# Side-chain requirements of a minibinder against a DUF3022 family protein

## The starting design and its pose

The starting design is a 75-residue minibinder made of two helices joined by a loop. It lies against a largely helical surface of its target, a DUF3022 family protein from Burkholderiaceae.

Target sequence, possibly one domain of the protein: MARPPFLFNDPLREHLARVISDLLPETAHFTDTQTEGGHPALRIDWTVSPFSRRHSKVTLDVVFVDSSLARYAAAPLNERARAEAVLRAYVEAVIGSMEEQYALGKETEPVSEVELGREFA

Starting binder sequence: SEEIKRERDELLAKRRELRAKAREALKRAGAGNINEEILALIDEAHEFSKWMRVRVAELMRLLDEAEREERRRRQ

The two are predicted to dock like this:
Amino acid sequence: MARPPFLFNDPLREHLARVISDLLPETAHFTDTQTEGGHPALRIDWTVSPFSRRHSKVTLDVVFVDSSLARYAAAPLNERARAEAVLRAYVEAVIGSMEEQYALGKETEPVSEVELGREFA
Amino acid sequence: SEEIKRERDELLAKRRELRAKAREALKRAGAGNINEEILALIDEAHEFSKWMRVRVAELMRLLDEAEREERRRRQ
Repeated sequence: MARPPFLFNDPLREHLARVISDLLPETAHFTDTQTEGGHPALRIDWTVSPFSRRHSKVTLDVVFVDSSLARYAAAPLNERARAEAVLRAYVEAVIGSMEEQYALGKETEPVSEVELGREFA
Repeated sequence: SEEIKRERDELLAKRRELRAKAREALKRAGAGNINEEILALIDEAHEFSKWMRVRVAELMRLLDEAEREERRRRQ
């Protein structure tokens, strides 16, 4: 007997989006999806400025593995605050890598992925 | 121009170092063991990143100006 996977609902997605929204441009869109392996993911899409030479849509998938999203959703508020610091650190690191590539004049990847497991929750 | 590039590269490398330290500490600790030392590493990386973002942007403007000056002098 298999349990259904834990997935995002609108309040959970909106809350985690708010946790990280200041790390992203105002153009960012937040949706939820699943990976091929069935893991829930927070999908973040934004477009490089229209004055940029690299007009492309950029996607970051924050993938919650090892039931980490379920543990976060069940956690008390102080535990959630610590998990949210982890989320921010990982998202900021990915965005920073993309910023570094722009600063060095390198091609950027249009899609990136970060996995959060036990370190998150 | 070369000095500007060197400073940019040094700032980028320091940001990478600070972020790697925070991420490695997070991975080793797991969520239940995140203490104030780990949170301080995260905060340090974040504050440095905010500051250097402004500085790197200025360095890139200075590089552009220096390259424009070089072209004018060659004409």

All structures and outcomes here are inferred from computational predictions, not measured.

Along binder helix 1, L12 rests on target E100 and L104, while R15, R16 and R19 form salt bridges with target E99, E100 and E92, respectively. Farther on, binder R23 meets target Y90 and binder L26 meets target V86. The loop makes backbone hydrogen bonds from A31 to target R118 and from I34 to target R82. On helix 2, I42, H46, R53 and M60 face target A89, E92, E99 and A103, in that order.

Each step makes one change to the incumbent, the best binder so far, and is judged against it.

## The helices and the target's acidic stretch

The first step, W51->R on helix 2, lowers computed binding. The tryptophan has no stable contact with the target, yet the arginine variant cannot be placed with confidence. The contacts do not explain this, although the large aromatic ring may support the binder's own fold.

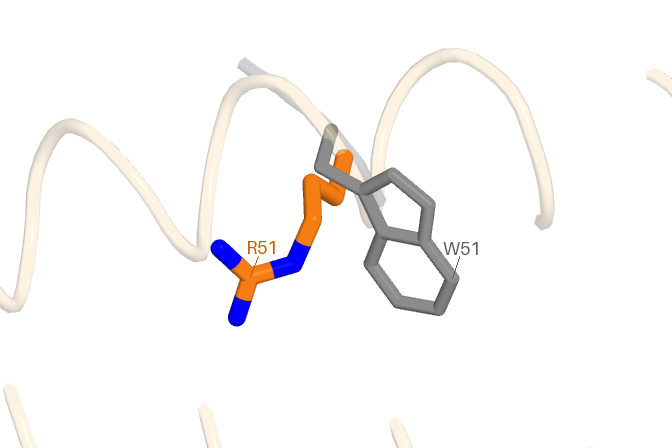
W51->R laid onto the earlier pose, with the old side chain in gray and the new in orange; target residues, blue in the close-ups, are too distant to appear here. Throughout, dashed lines are the polar contacts of just the one model drawn; the text counts only contacts that most of the models share.

With R53->E, also on helix 2, the variant underperforms in silico. Binder R53 forms a salt bridge with target E99, and reversing its charge leaves no reliable pose. A glutamate here would face another carboxylate, plausibly turning attraction into repulsion.

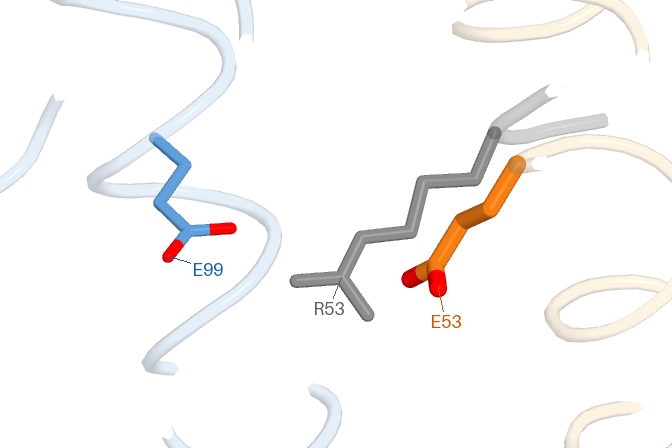
The binder change R53->E beside target E99.

Computed binding also goes down with R16->I on helix 1. The arginine both lies against target E100 and pairs with its charge, whereas the isoleucine variant has no well-defined placement. A short hydrocarbon is probably a poor partner for this acidic residue. The starting design remains the incumbent.

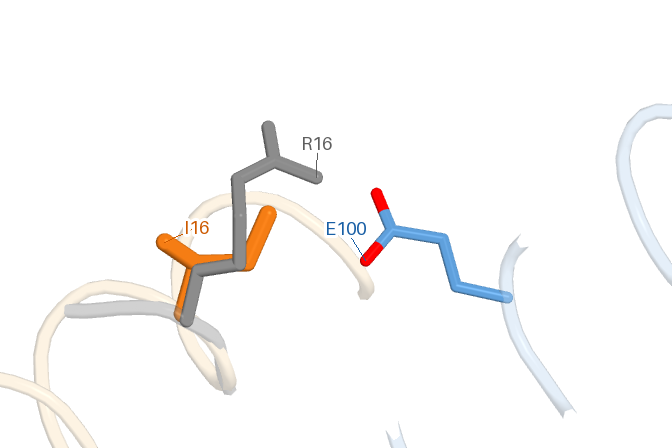
R16->I superimposed on the earlier pose, with target E100.

## The two ends of the interface and its margins

L26->I, near the end of helix 1, raises computed binding by a large margin. Leucine touches target V86, while isoleucine keeps that contact and also reaches target Y90 and E119. The two side chains are isomers, so the gain seems to come from shape, with a branch nearer the backbone fitting this surface better.

The interface also adjusts elsewhere. Binder I34 settles against target V86, binder D64 pairs with the target's R53, and binder R15 shifts its salt bridge from target E99 to E100, on which binder R16 no longer packs. The I26 variant becomes the incumbent.

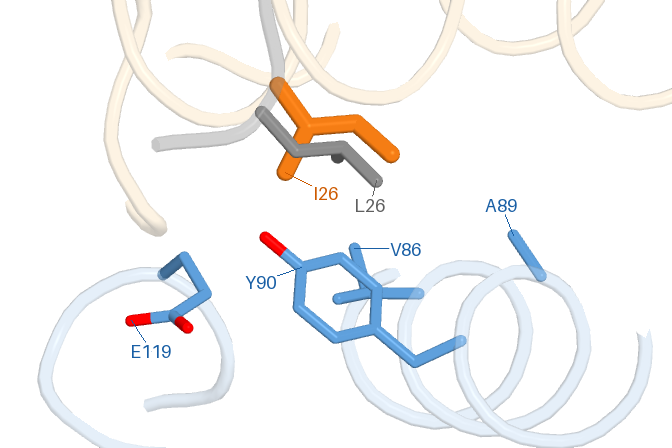
L26->I among target V86, A89, Y90 and E119.

The next step, V56->W on helix 2, falls far short of the new incumbent in silico. Valine sits against target F51, but tryptophan lies on target A103 instead. Binder R15 loses its packing on target G96, and the salt bridges from binder R19 to target E92 and from binder D64 to target R53 disappear. The indole is probably too bulky for the space beside F51.

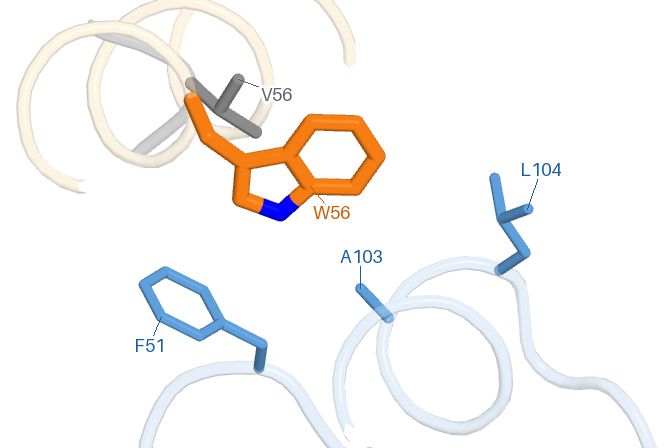
V56->W with target F51, A103 and L104.

In the loop, A31->S reduces computed binding. Serine retains the alanine's backbone hydrogen bond with target R118 and its contact with target A121. It also adds a hydrogen bond to the R118 backbone and touches target E119, so lost contacts do not account for the result. One possibility is that removing water from the hydroxyl costs more than the new bond returns.

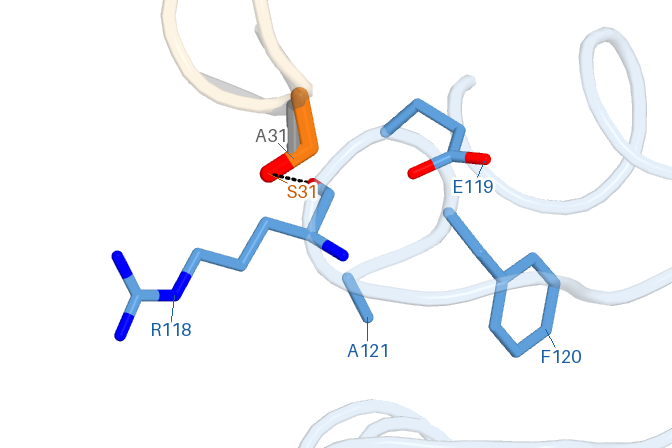
A31->S alongside target R118, E119, F120 and A121.

D43->E on helix 2 leaves computed binding essentially unchanged. Neither acid engages the target consistently, so an extra methylene presumably matters little. The backbone hydrogen bond from binder I34 to target R82 is lost without evident cost. The incumbent keeps D43.

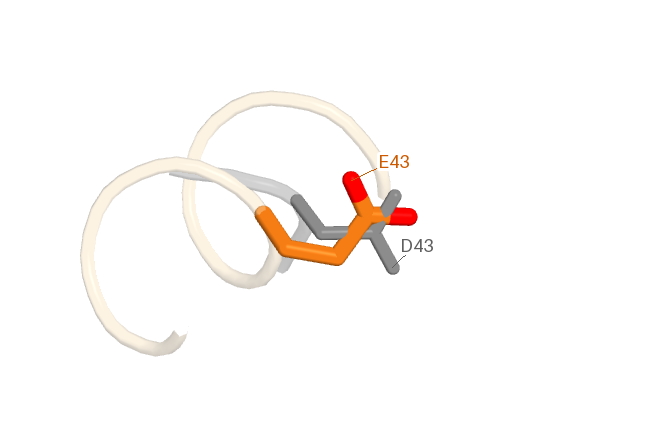
D43->E, with no target residue near enough to be drawn.

## Charged positions around target G96 to L104

On helix 1, R15->K sends computed binding sharply down. In the incumbent, this arginine lies over target G96, hydrogen-bonds to its backbone and forms a salt bridge with target E100. Lysine preserves the charge but yields no dependable pose. The position therefore appears to need the reach and the flat, hydrogen-bonding guanidinium group of arginine, which can approach the backbone closely over a glycine.

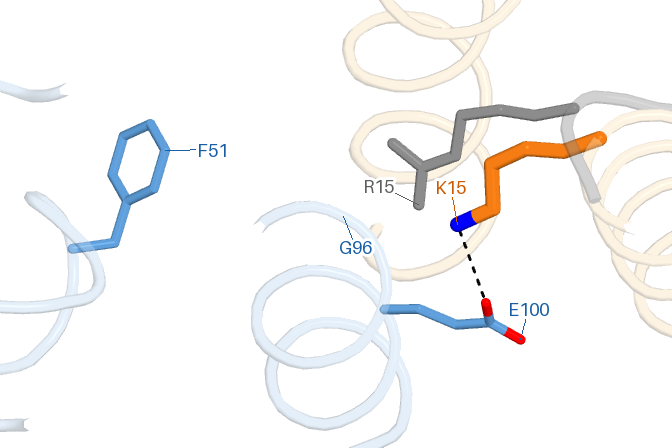
R15->K with target F51, G96 and E100.

The variant carrying D9->L, earlier in the same helix, underperforms badly in silico. The aspartate makes no persistent contact with the target, yet with leucine the arrangement of the complex becomes uncertain. The interface offers no direct explanation, though the acid may help stabilize its own arginine-rich helix.

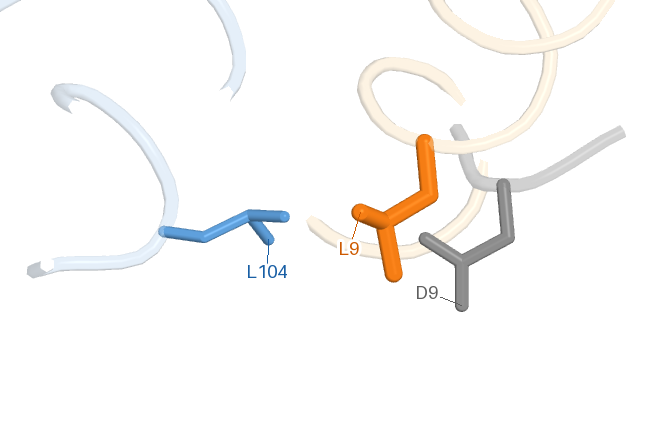
D9->L near target L104.

Back on helix 2, R53->I causes a large drop in computed binding. In this incumbent, binder R53 leans on target F51 as well as pairing with target E99, and the isoleucine variant cannot be positioned reliably. Since an acid and a hydrophobe both fare worse here, charge repulsion cannot be the whole explanation. The long, positively charged side chain itself seems to matter.

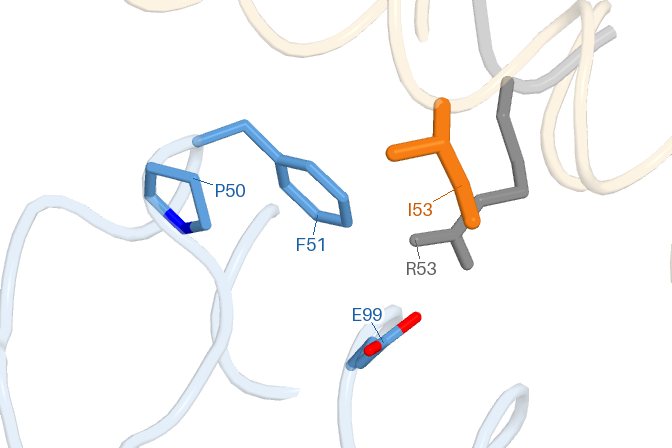
The binder change R53->I with target P50, F51 and E99.

## The target surface from R82 to Y90

Computed binding declines with I34->V in the loop. Isoleucine rests on target V86 and hydrogen-bonds through its backbone to target R82, while valine only grazes these residues. The shorter side chain may loosen the local packing without offering anything in exchange. The incumbent still differs from the start only by I26.

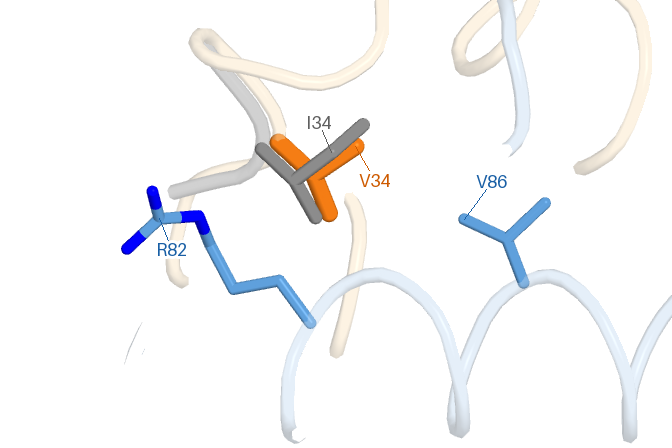
I34->V beside target R82 and V86.

With R23->I on helix 1, computed binding goes up markedly. Arginine contacts target Y90, and isoleucine covers both Y90 and A89. A compact hydrophobe plausibly suits this aromatic ring and methyl group better than a flexible, charged chain does. Elsewhere, binder R16 regains its packing on target E100 and binder M60 meets target F51, while binder R15 gives up its salt bridge to E100. The new incumbent carries both I23 and I26.

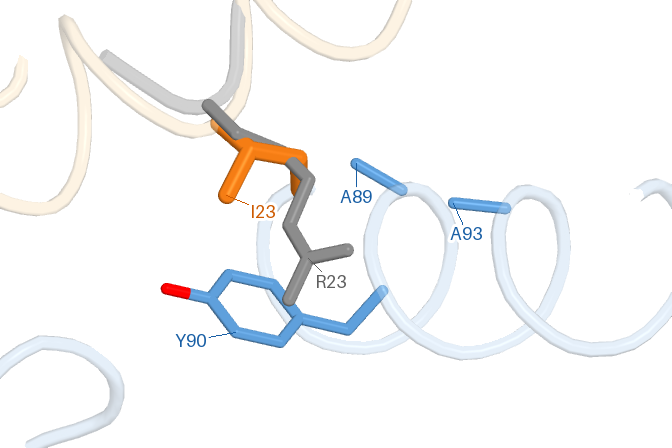
R23->I facing target A89, Y90 and A93.

Another loop change, I34->E, performs about as well in silico as the incumbent. Glutamate gives up the isoleucine's packing on target R82 and V86, and binder R19 loses its salt bridge to target E92. However, target R82 now hydrogen-bonds with binder N35 and with the backbone of binder G30 and N33. These bonds may offset the lost packing, a compensation not seen with valine. I34 is retained.

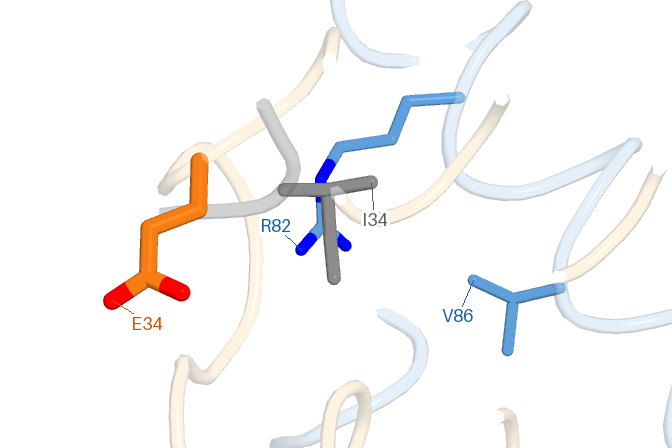
I34->E with target R82 and V86.

I42->F on helix 2 lowers computed binding substantially. Isoleucine spans target A85 and A89, whereas phenylalanine touches only A89. More distant packing is lost too, between binder R16 and target E100 and between binder M60 and target F51. The small alanines let the helices approach closely, and a rigid ring probably wedges them apart.

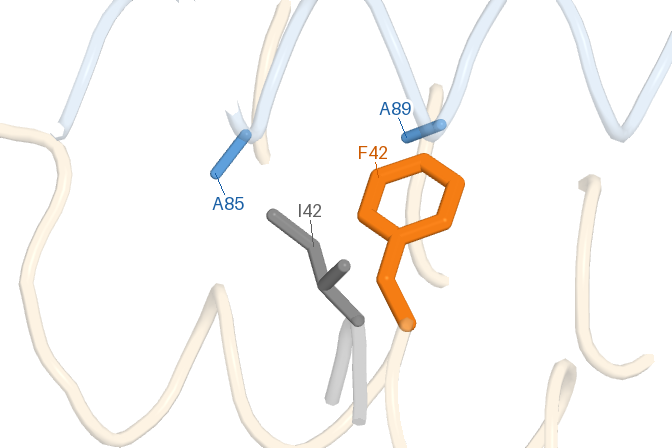
I42->F opposite target A85 and A89.

## The target's F51 loop and central helical face

The step A57->R on helix 2 makes no appreciable difference to computed binding. Alanine just brushes target F51, and arginine is long enough to lie against it. The added contact may be too peripheral to repay the cost of ordering a flexible side chain, and the change is not carried forward.

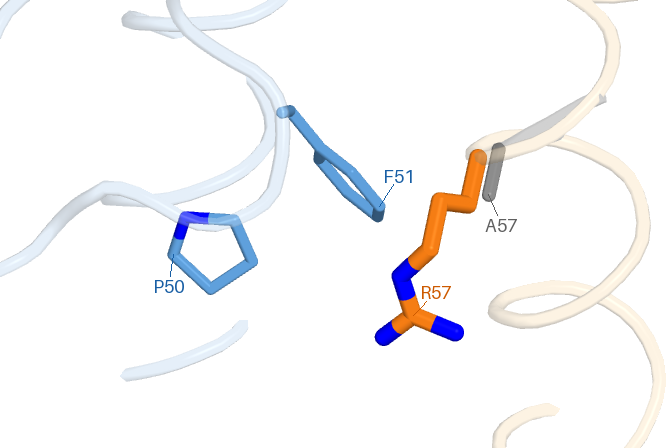
A57->R near target P50 and F51.

On helix 1, I26->Y greatly underperforms the incumbent in silico. Tyrosine keeps the contacts with target V86, Y90 and E119 and adds A89, but its neighbors lose theirs. Binder I23 comes away from target Y90, binder I34 from target V86 and binder I42 from target A85. The large ring seems to crowd a cluster in which the isoleucines fit together.

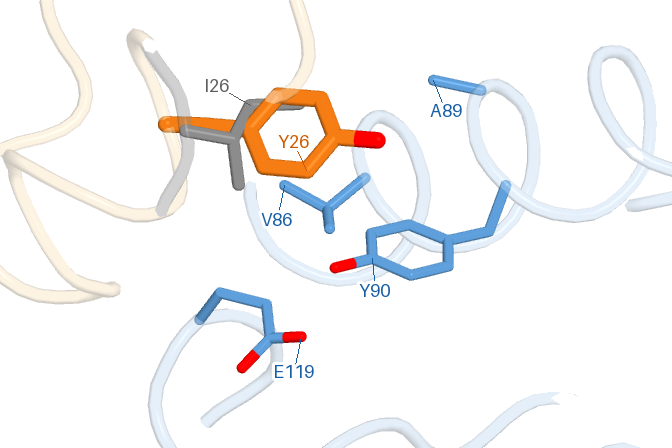
I26->Y among target V86, A89, Y90 and E119.

R19->F, in the middle of helix 1, improves computed binding. Arginine lies across target E92 and A93, with a salt bridge to E92 and a hydrogen bond to its backbone. Phenylalanine keeps only the packing. A flat, nonpolar ring may cover this patch at a lower cost in desolvation and flexibility, outweighing the polar bonds it gives up. F19 joins I23 and I26 in the incumbent.

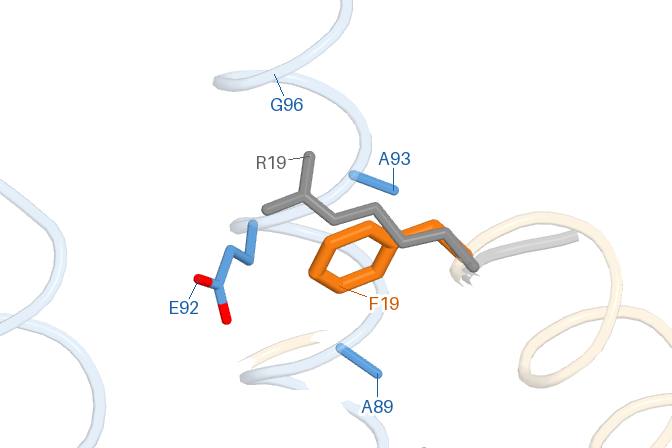
R19->F with target A89, E92, A93 and G96.

Computed binding holds steady with A57->W on helix 2. Tryptophan lies against target P50 and F51, which alanine scarcely reaches, and binder S49 gains a hydrogen bond to target E92. As with arginine at this position, extra contact brings no clear predicted benefit, suggesting a tolerant edge of the interface. The incumbent keeps A57.

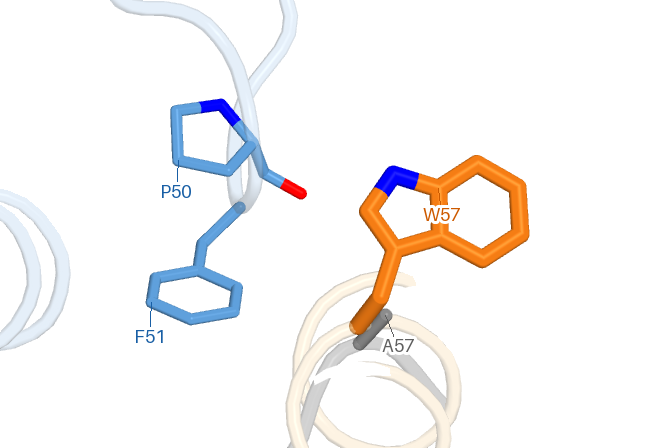
A57->W beside target P50 and F51.

## The interface as a whole

The best design of the series is R19->F + R23->I + L26->I, which far outperforms the start in silico and has a confidently predicted interface.

Final binder sequence: SEEIKRERDELLAKRRELFAKAIEAIKRAGAGNINEEILALIDEAHEFSKWMRVRVAELMRLLDEAEREERRRRQ

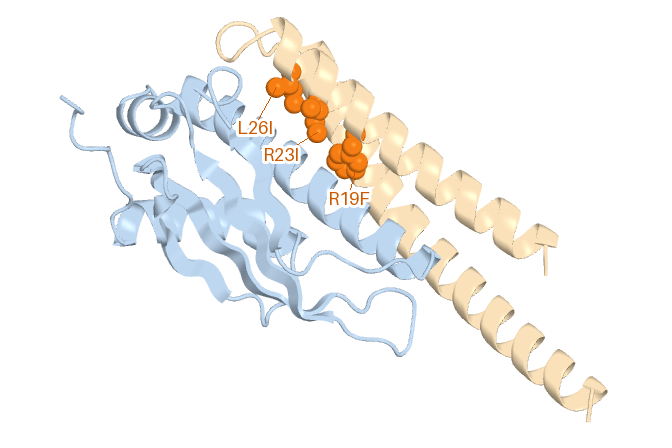
The final complex, with the target in pale blue, the binder in pale orange and the side chains from R19->F + R23->I + L26->I as orange spheres.

The predictions favor a binder that matches two kinds of surface. Over target A85 to A93, they favor closely fitted hydrophobes: phenylalanine at binder position 19 and isoleucine at 23, 26 and 42. Binder H46 adds a hydrogen bond to target E92, though its contribution is untested. In the binder loop, alanine is preferred to serine at 31, and isoleucine to valine at 34, where glutamate is also tolerated.

Around target G96, E99 and E100, the predictions favor arginine at binder positions 15, 16 and 53. Nearby, binder V56 and M60 cover target F51, and binder L12 rests on target E100 and L104, although only V56 is varied among these. Whether a hydrophobe can usefully replace an arginine thus depends on the surface it faces.

The changes to avoid, by these predictions, are bulky aromatics at binder positions 26, 42 and 56, lysine at 15, and loss of the positive charge at 16 or 53. Binder D9 and W51 are best kept despite having no steady contact with the target, while the larger side chains tried at 43 and 57 offer no computed gain.